# Side-chain substitutions in a nanobody against a Thermus DUF4388 protein

The target is a DUF4388 domain-containing protein from Thermus: MALFGSLDALPLEELLQLLAHKEGALEIWNLKDIPATTIYLKPGYIRSVDQGGRPLEALSAKATLQALLRARRGSFEFLPGAKPKHKVRLN

The starting nanobody, numbered sequentially along its chain: QVQLVESGGGLVQVGGSLRLSCVVSGSIFNLAGMGWYRQAPGKRREMVADINILGDANYAGSVKGRFTISRDNAKKTSYLQMNNVKPEDTGVYYCRLGSTNKYWGQGTQVTVSS

Backbone model:
């Protein structure tokens, strides 16, 4: 099921809870000072955090997630079943 | 089905320490925030501490510097370390999973005696 909306209505912490049992891509854009970001989800964990079609290294991914958890502006869309083209996984 | 079970409550003397645990059953633990709340008789349930999925914690002003929240994702457990307890810390302590769609435990009684 596709889902889209705004972070001011549904912040990332709540989105992750809603999507916790899903696999797919959570795309986020129209952010202040954060590039458009894709969070690839597996049931129970974040597989990767990508920007510009490339996975961020662990420290950059954590910093980006910290900023996104505080974000109250931005648009999102969840694409069920979408997978990255790379094999990188966050620990 | 998500279930939360608090433990570790009991009687503690003023100035003492107590550690509460909340064990969570369910697959969403790693992608949901955790929190601890308390309720004294006749009062509203109030936030004590919370911790997000990345380990960033926030505290109520009345407990900051005395209480520490933590989480262990491998054990699906949240902890509340209560140090230098005061009589006003008496109440039933509840753990919470999630933010908007919150799941609650049954509560564990903490009683601070002089």

All structures and outcomes described here are computed rather than measured, and real binding may differ.

## Trial 1: p.Leu54Ile + p.Gly98Asp

Binder Leu54 in CDR2 rests against target Leu65, Gln66 and Leu69, while CDR3's Gly98 grazes target Gln17. In silico, the pair should lower affinity relative to the starting design, which remains the template for further substitutions. The variant cannot be placed reliably, so neither the reshaped side chain nor the added charge can be singled out.

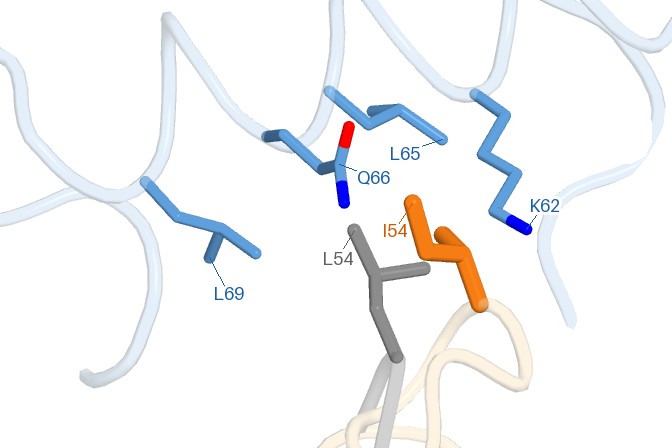
p.Leu54Ile beside target Leu65, Gln66 and Leu69, with the old side chain gray, the new one orange and target residues blue. Each close-up shows one of several predicted models, with close polar atoms joined by dashes; only those that persist from model to model count as bonds in the text.

## Trial 2: p.Leu31Val + p.Asp56Gly

CDR1's Leu31 nestles against target Ala20, Gly44, Tyr45 and Ile46, and CDR2's Asp56 just reaches target Gln66. As modelled, this variant may well bind less tightly than the template, which is retained. No dependable binding geometry emerges, but valine may be too short to cover leucine's largely nonpolar patch.

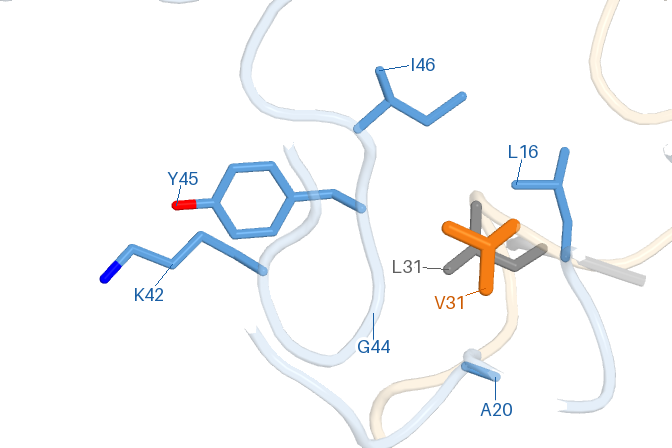
p.Leu31Val near target Ala20, Gly44, Tyr45 and Ile46.

## Trial 3: p.Ser27Arg + p.Asn101Ser

CDR1's Ser27 hydrogen-bonds to target His21, and CDR3's Asn101 shares a backbone hydrogen bond with target Gln17. With both replaced, the binder is predicted to bind about as before, and the template stays. Arg27 trades the bond for packing against that histidine. Ser101 keeps the backbone bond, which apparently does not require asparagine.

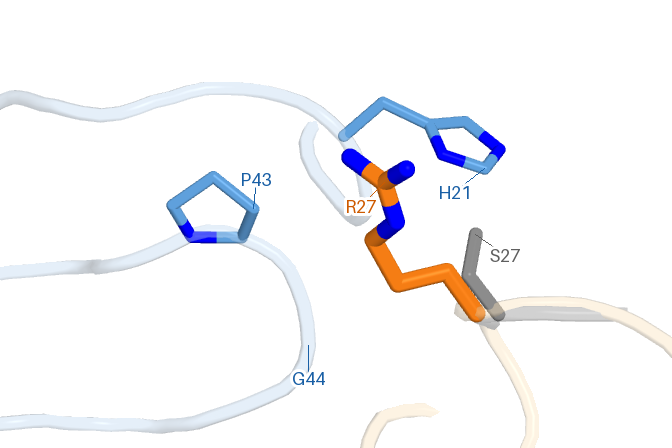
p.Ser27Arg with target His21, Pro43 and Gly44.

## Trial 4: p.Ile53Leu + p.Ala57Thr + p.Thr100Ser + p.Asn101Asp

In CDR2, Ile53 brushes target Leu16 and Leu69, and Ala57 has no stable partner. CDR3's Thr100 and Asn101 hydrogen-bond to target Glu14 and Gln17, respectively. In silico, these substitutions should scarcely alter affinity, and none is kept. Leu53 settles against target Leu69, while binder positions 57, 100 and 101 make no lasting contact. Better nonpolar packing may offset the lost bonds.

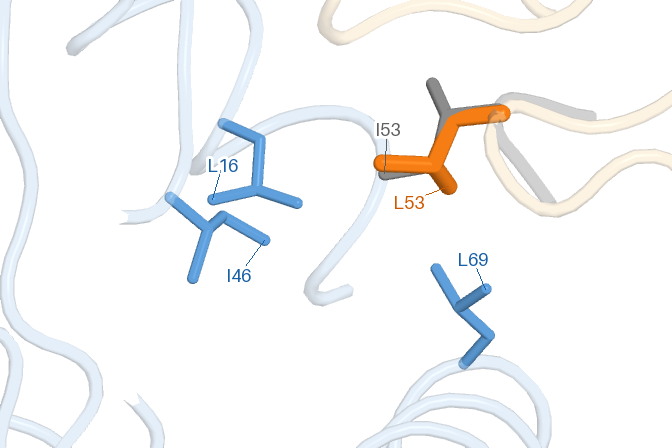
p.Ile53Leu among target Leu16, Ile46 and Leu69.

## Trial 5: p.Ser27Asn + p.Asn30His + p.Leu31Arg + p.Thr100Val

In CDR1, Ser27 bonds to target His21, Asn30 skims target Gly44, and Leu31 covers the patch around target Tyr45. CDR3's Thr100 bonds to target Glu14. Taken as a whole, the variant is predicted to bind less tightly than the template and is dropped. Its contacts are uncertain, although placing charged arginine on a nonpolar surface is a plausible cost.

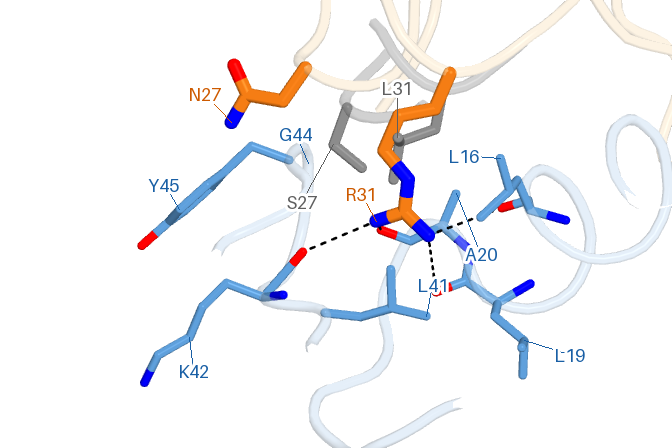
p.Leu31Arg + p.Ser27Asn near target Ala20, Lys42, Gly44 and Tyr45.

## Trial 6: p.Ile53Trp + p.Asn101Gln

Binder Ile53 lightly contacts target Leu16 and Leu69, and binder Asn101 has its backbone bond with target Gln17. So modified, the nanobody is expected to bind less readily, and the template stands. The complex is poorly defined. Tryptophan's double ring may be too bulky for a space that accommodates isoleucine or leucine.

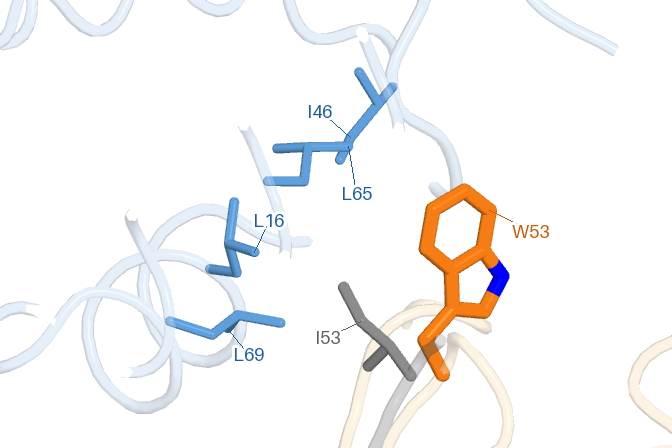
p.Ile53Trp overlaid on the template's pose, with target Leu16, Ile46, Leu65 and Leu69.

## Trial 7: p.Asn30Leu + p.Gly98Pro

Binder Asn30 and Gly98 make only glancing contact with target Gly44 and Gln17, respectively. In silico, the pair should lower affinity, and it is set aside. No reliable contacts explain this, but proline restricts the backbone where glycine frees it and could distort CDR3.

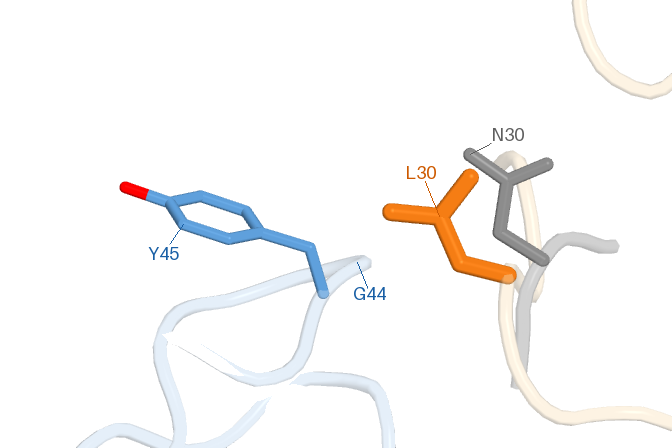
p.Asn30Leu overlaid on the template's pose, beside target Gly44 and Tyr45.

## Trial 8: p.Ala32Leu + p.Leu54Val

CDR1's Ala32 has no consistent partner, while CDR2's Leu54 lies along the target helix at Leu65, Gln66 and Leu69. As modelled, this variant may well bind more tightly than the template, and it becomes the new template.

Leu32 now reaches target Gln17, and Val54 meets target Lys62, Leu65 and Gln66. Elsewhere, binder Asp56 gains a salt bridge to target Arg70, and binder Thr100 lies against target Gln17 and hydrogen-bonds to it. Lengthening one side chain while shortening another may let the loops seat more closely, though the two contributions cannot be separated.

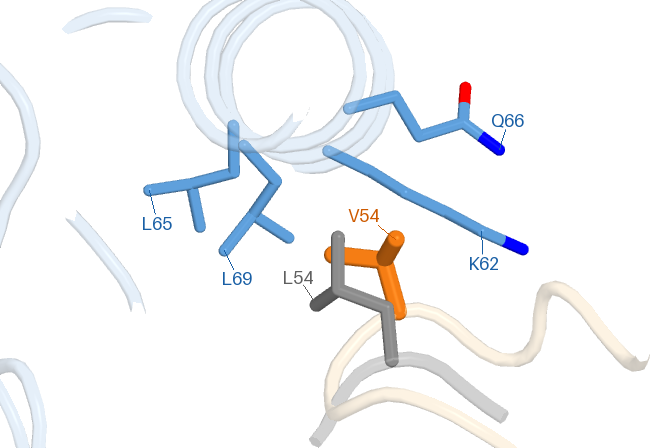
p.Leu54Val against target Lys62, Leu65, Gln66 and Leu69.

## Trial 9: p.Asn30Gln + p.Ile53Tyr + p.Thr100Glu + p.Tyr103Phe

Binder Ile53 leans on target Leu69, and binder Thr100 bonds to target Gln17. CDR1's Asn30 and CDR3's Tyr103 graze target Gly44 and Gln17, respectively. With all four changed, the binder is predicted to bind far less readily, so the template holds. Its placement is unresolved. Tyrosine at 53 may crowd the site, as suspected for tryptophan, and Glu100 could be repelled by target Glu14.

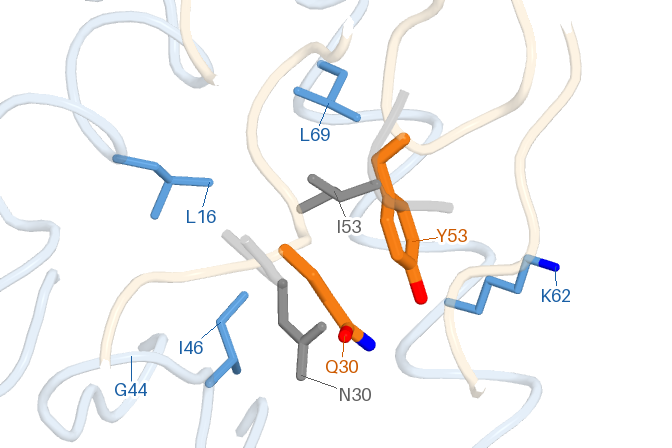
p.Ile53Tyr + p.Asn30Gln with target Leu16, Gly44, Ile46 and Leu69.

## Trial 10: p.Ile28Val + p.Gly98Leu

CDR1's Ile28 sits against target Ala20 and His21, while binder Gly98 skirts target Gln17. In silico, the pair should lower affinity sharply, and neither is kept. No trustworthy complex results. Aspartate, proline and leucine at 98 all accompany predicted losses, suggesting a need for glycine's small size or flexibility, although each comes with another substitution.

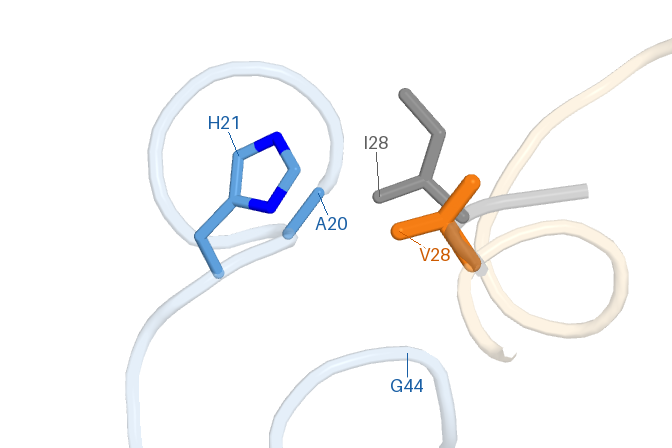
p.Ile28Val beside target Ala20, His21 and Gly44.

## Trial 11: p.Asn52Ser + p.Val54Phe + p.Asp56Gly + p.Thr100Asn

In CDR2, Asn52 contacts target Leu69, Val54 covers target Lys62, Leu65 and Gln66, and Asp56 bonds to target Gln66 and Arg70. Binder Thr100 engages target Gln17. The variant is expected to bind much less tightly than the template and is discarded. Its contacts cannot be assigned, but phenylalanine may overfill a site suited to valine or leucine, while glycine removes aspartate's bonding group.

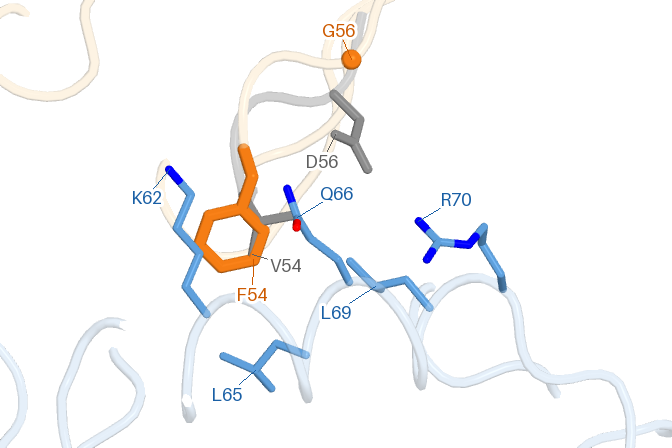
p.Val54Phe + p.Asp56Gly along target Lys62, Leu65, Gln66 and Arg70.

## Trial 12: p.Met34Val + p.Asn52Asp + p.Ala57Thr + p.Asn58Asp

Binder Asn52 rests on target Leu69, whereas CDR1's Met34 and CDR2's Ala57 and Asn58 lack persistent target contacts. Carrying these substitutions, the binder is expected to bind less readily, and the template is unchanged. Asp52 only brushes that leucine, and the other three remain unengaged. A charge beside a nonpolar side chain is a likely penalty, since carboxylates shed water reluctantly.

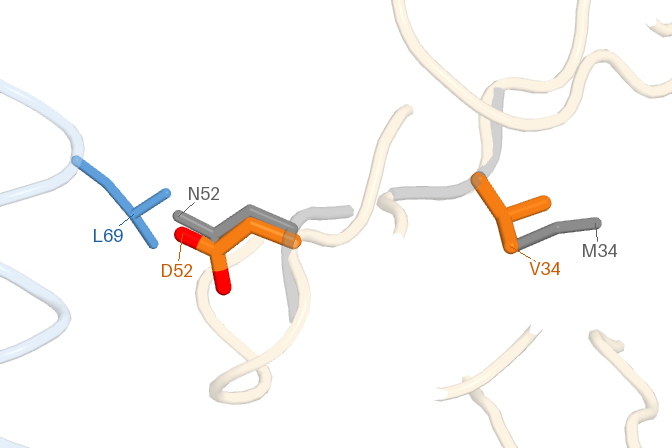
p.Asn52Asp + p.Met34Val with target Leu69.

## Trial 13: p.Ser27Met + p.Asp56Tyr

In the template, Ser27 only skims target His21 and Gly44, while Asp56 hydrogen-bonds to target Gln66 and pairs with target Arg70. In silico, these substitutions should raise affinity, and both enter the template.

Met27 lies against the target loop at Pro43 and Gly44. Tyr56 rests on target Gln66 without either of aspartate's polar bonds, and binder Asn52 gains a hydrogen bond to that glutamine. The added packing and new bond may outweigh the salt bridge, an interaction often worth little when exposed to water.

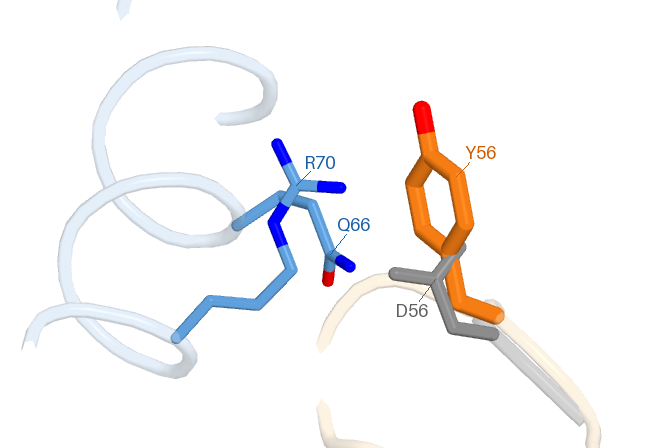
p.Asp56Tyr beside target Gln66 and Arg70.

## Trial 14: p.Leu31Val + p.Tyr103Phe

Binder Leu31 spans target Ala20, Gly44, Tyr45 and Ile46, and binder Tyr103 just reaches target Gln17. This variant is predicted to bind less tightly than the template and is not adopted. Val31 loses target Gly44 and Ile46, while Phe103 keeps the same faint contact. As in trial 2, valine's shorter reach is the probable cause.

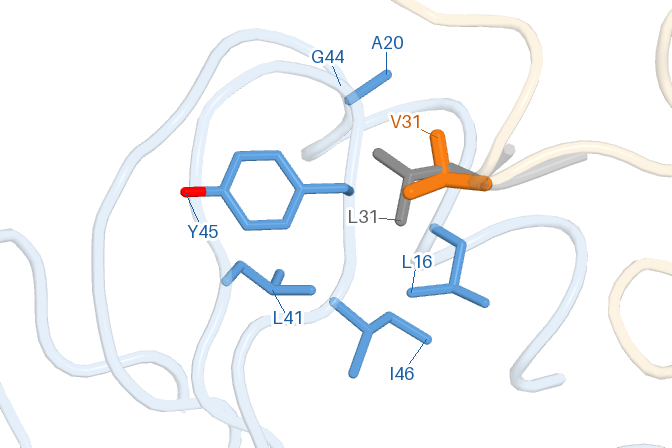
p.Leu31Val facing target Ala20, Gly44, Tyr45 and Ile46.

## Trial 15: p.Leu31Glu + p.Leu32Tyr

Binder Leu31 occupies the same patch, and its neighbor Leu32 presses on target Gln17. With both replaced, the binder is predicted to bind far less readily, so the template keeps its leucines. No convincing arrangement is found. Glutamate, like arginine earlier, probably puts charge where a hydrocarbon belongs, and Tyr32 may add crowding.

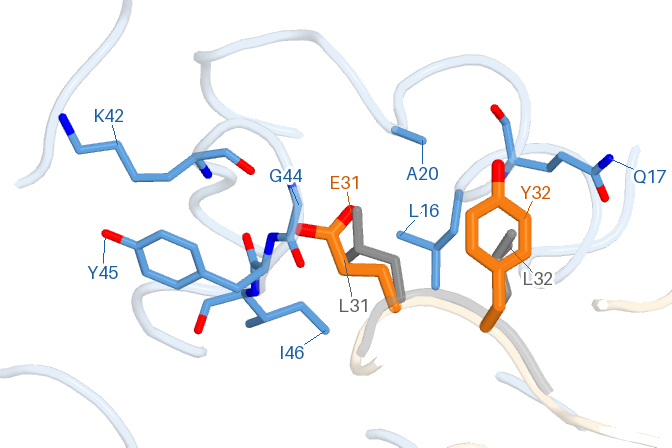
p.Leu31Glu + p.Leu32Tyr overlaid on the template's pose, near target Gln17, Ala20, Tyr45 and Ile46.

## Trial 16: p.Ile28Val + p.Ser99Val

Binder Ile28 contacts target Ala20 and His21. CDR3's Ser99 touches target Glu13 and shares a backbone hydrogen bond with target Gln17. In silico, the pair should leave affinity about the same, and the template stays. These contacts persist, and Val99 also reaches target Glu14. The apparent tolerance of Val28 points to Leu98 as the liability in trial 10.

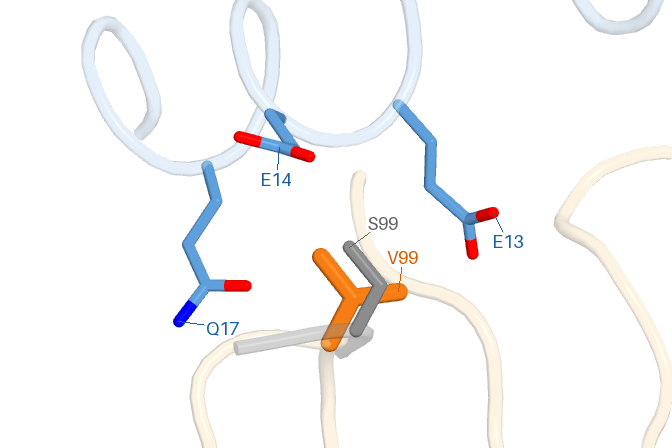
p.Ser99Val with target Glu13, Glu14 and Gln17.

## Trial 17: p.Met34Val + p.Asn52Ser + p.Ile53Leu + p.Asn58Asp

Binder Asn52 and Ile53 both lean on target Leu69, and the asparagine also bonds to target Gln66. Binder Met34 and Asn58 have no regular target partners. Taken together, these substitutions are predicted to give tighter binding than the template, and all are kept.

Ser52 retains the hydrogen bond, and Leu53 retains the contact with target Leu69. Binder Gly33 gains a backbone hydrogen bond with target Glu13, while binder Ile28 loses target His21 and binder Ser99 loses its backbone bond with target Gln17. The loops may have reseated, but this exchange of contacts does not clearly explain the predicted gain.

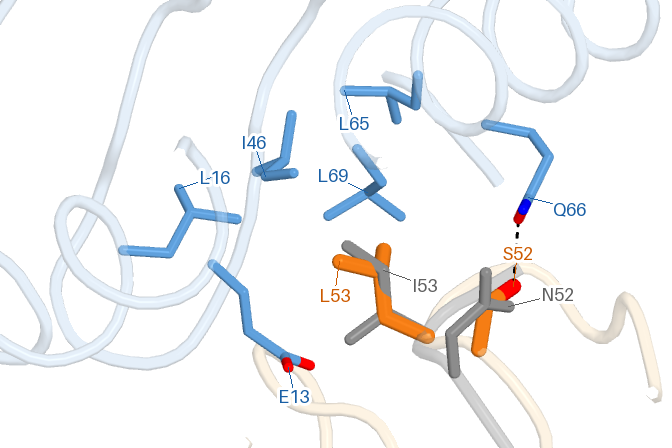
p.Ile53Leu + p.Asn52Ser among target Glu13, Leu16, Gln66 and Leu69.

## The final design and what the target favors

The best design combines the substitutions of trials 8, 13 and 17: QVQLVESGGGLVQVGGSLRLSCVVSGMIFNLLGVGWYRQAPGKRREMVADISLVGYADYAGSVKGRFTISRDNAKKTSYLQMNNVKPEDTGVYYCRLGSTNKYWGQGTQVTVSS

It is predicted to bind far better than the starting nanobody, with moderate confidence in the modelled interface.

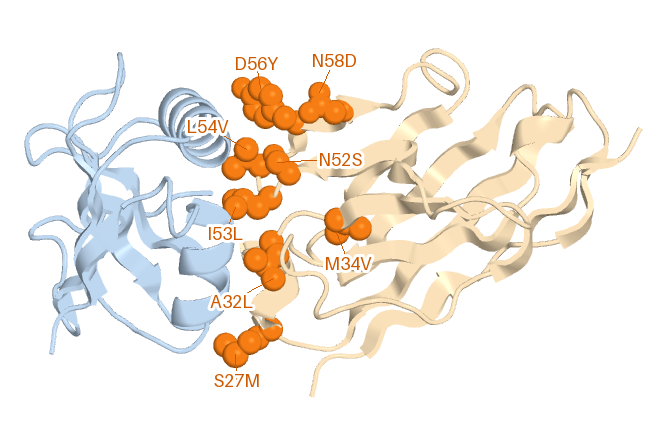
The final complex, with the target pale blue, the binder pale orange and side chains that differ from the start as orange spheres.

The predictions favor medium-sized aliphatic side chains at the heart of the interface. In CDR1, Leu31 covers target Ala20, Gly44, Tyr45 and Ile46, supported by binder Met27 and Ile28, while Leu32 reaches target Glu13 and Gln17. In CDR2, Leu53 and Val54 fit the target helix from Lys62 to Leu69, and an aromatic ring is accommodated at 56. Small binder residues supply the hydrogen bonds: Gly33 and Ser99 to target Glu13, Thr100 to target Gln17, and Ser52 to target Gln66.

The predictions disfavor shortening or charging binder position 31, placing aromatic rings at 53 or 54, introducing aspartate at 52, and replacing Gly98. Because every trial combines substitutions, each of these preferences remains an inference.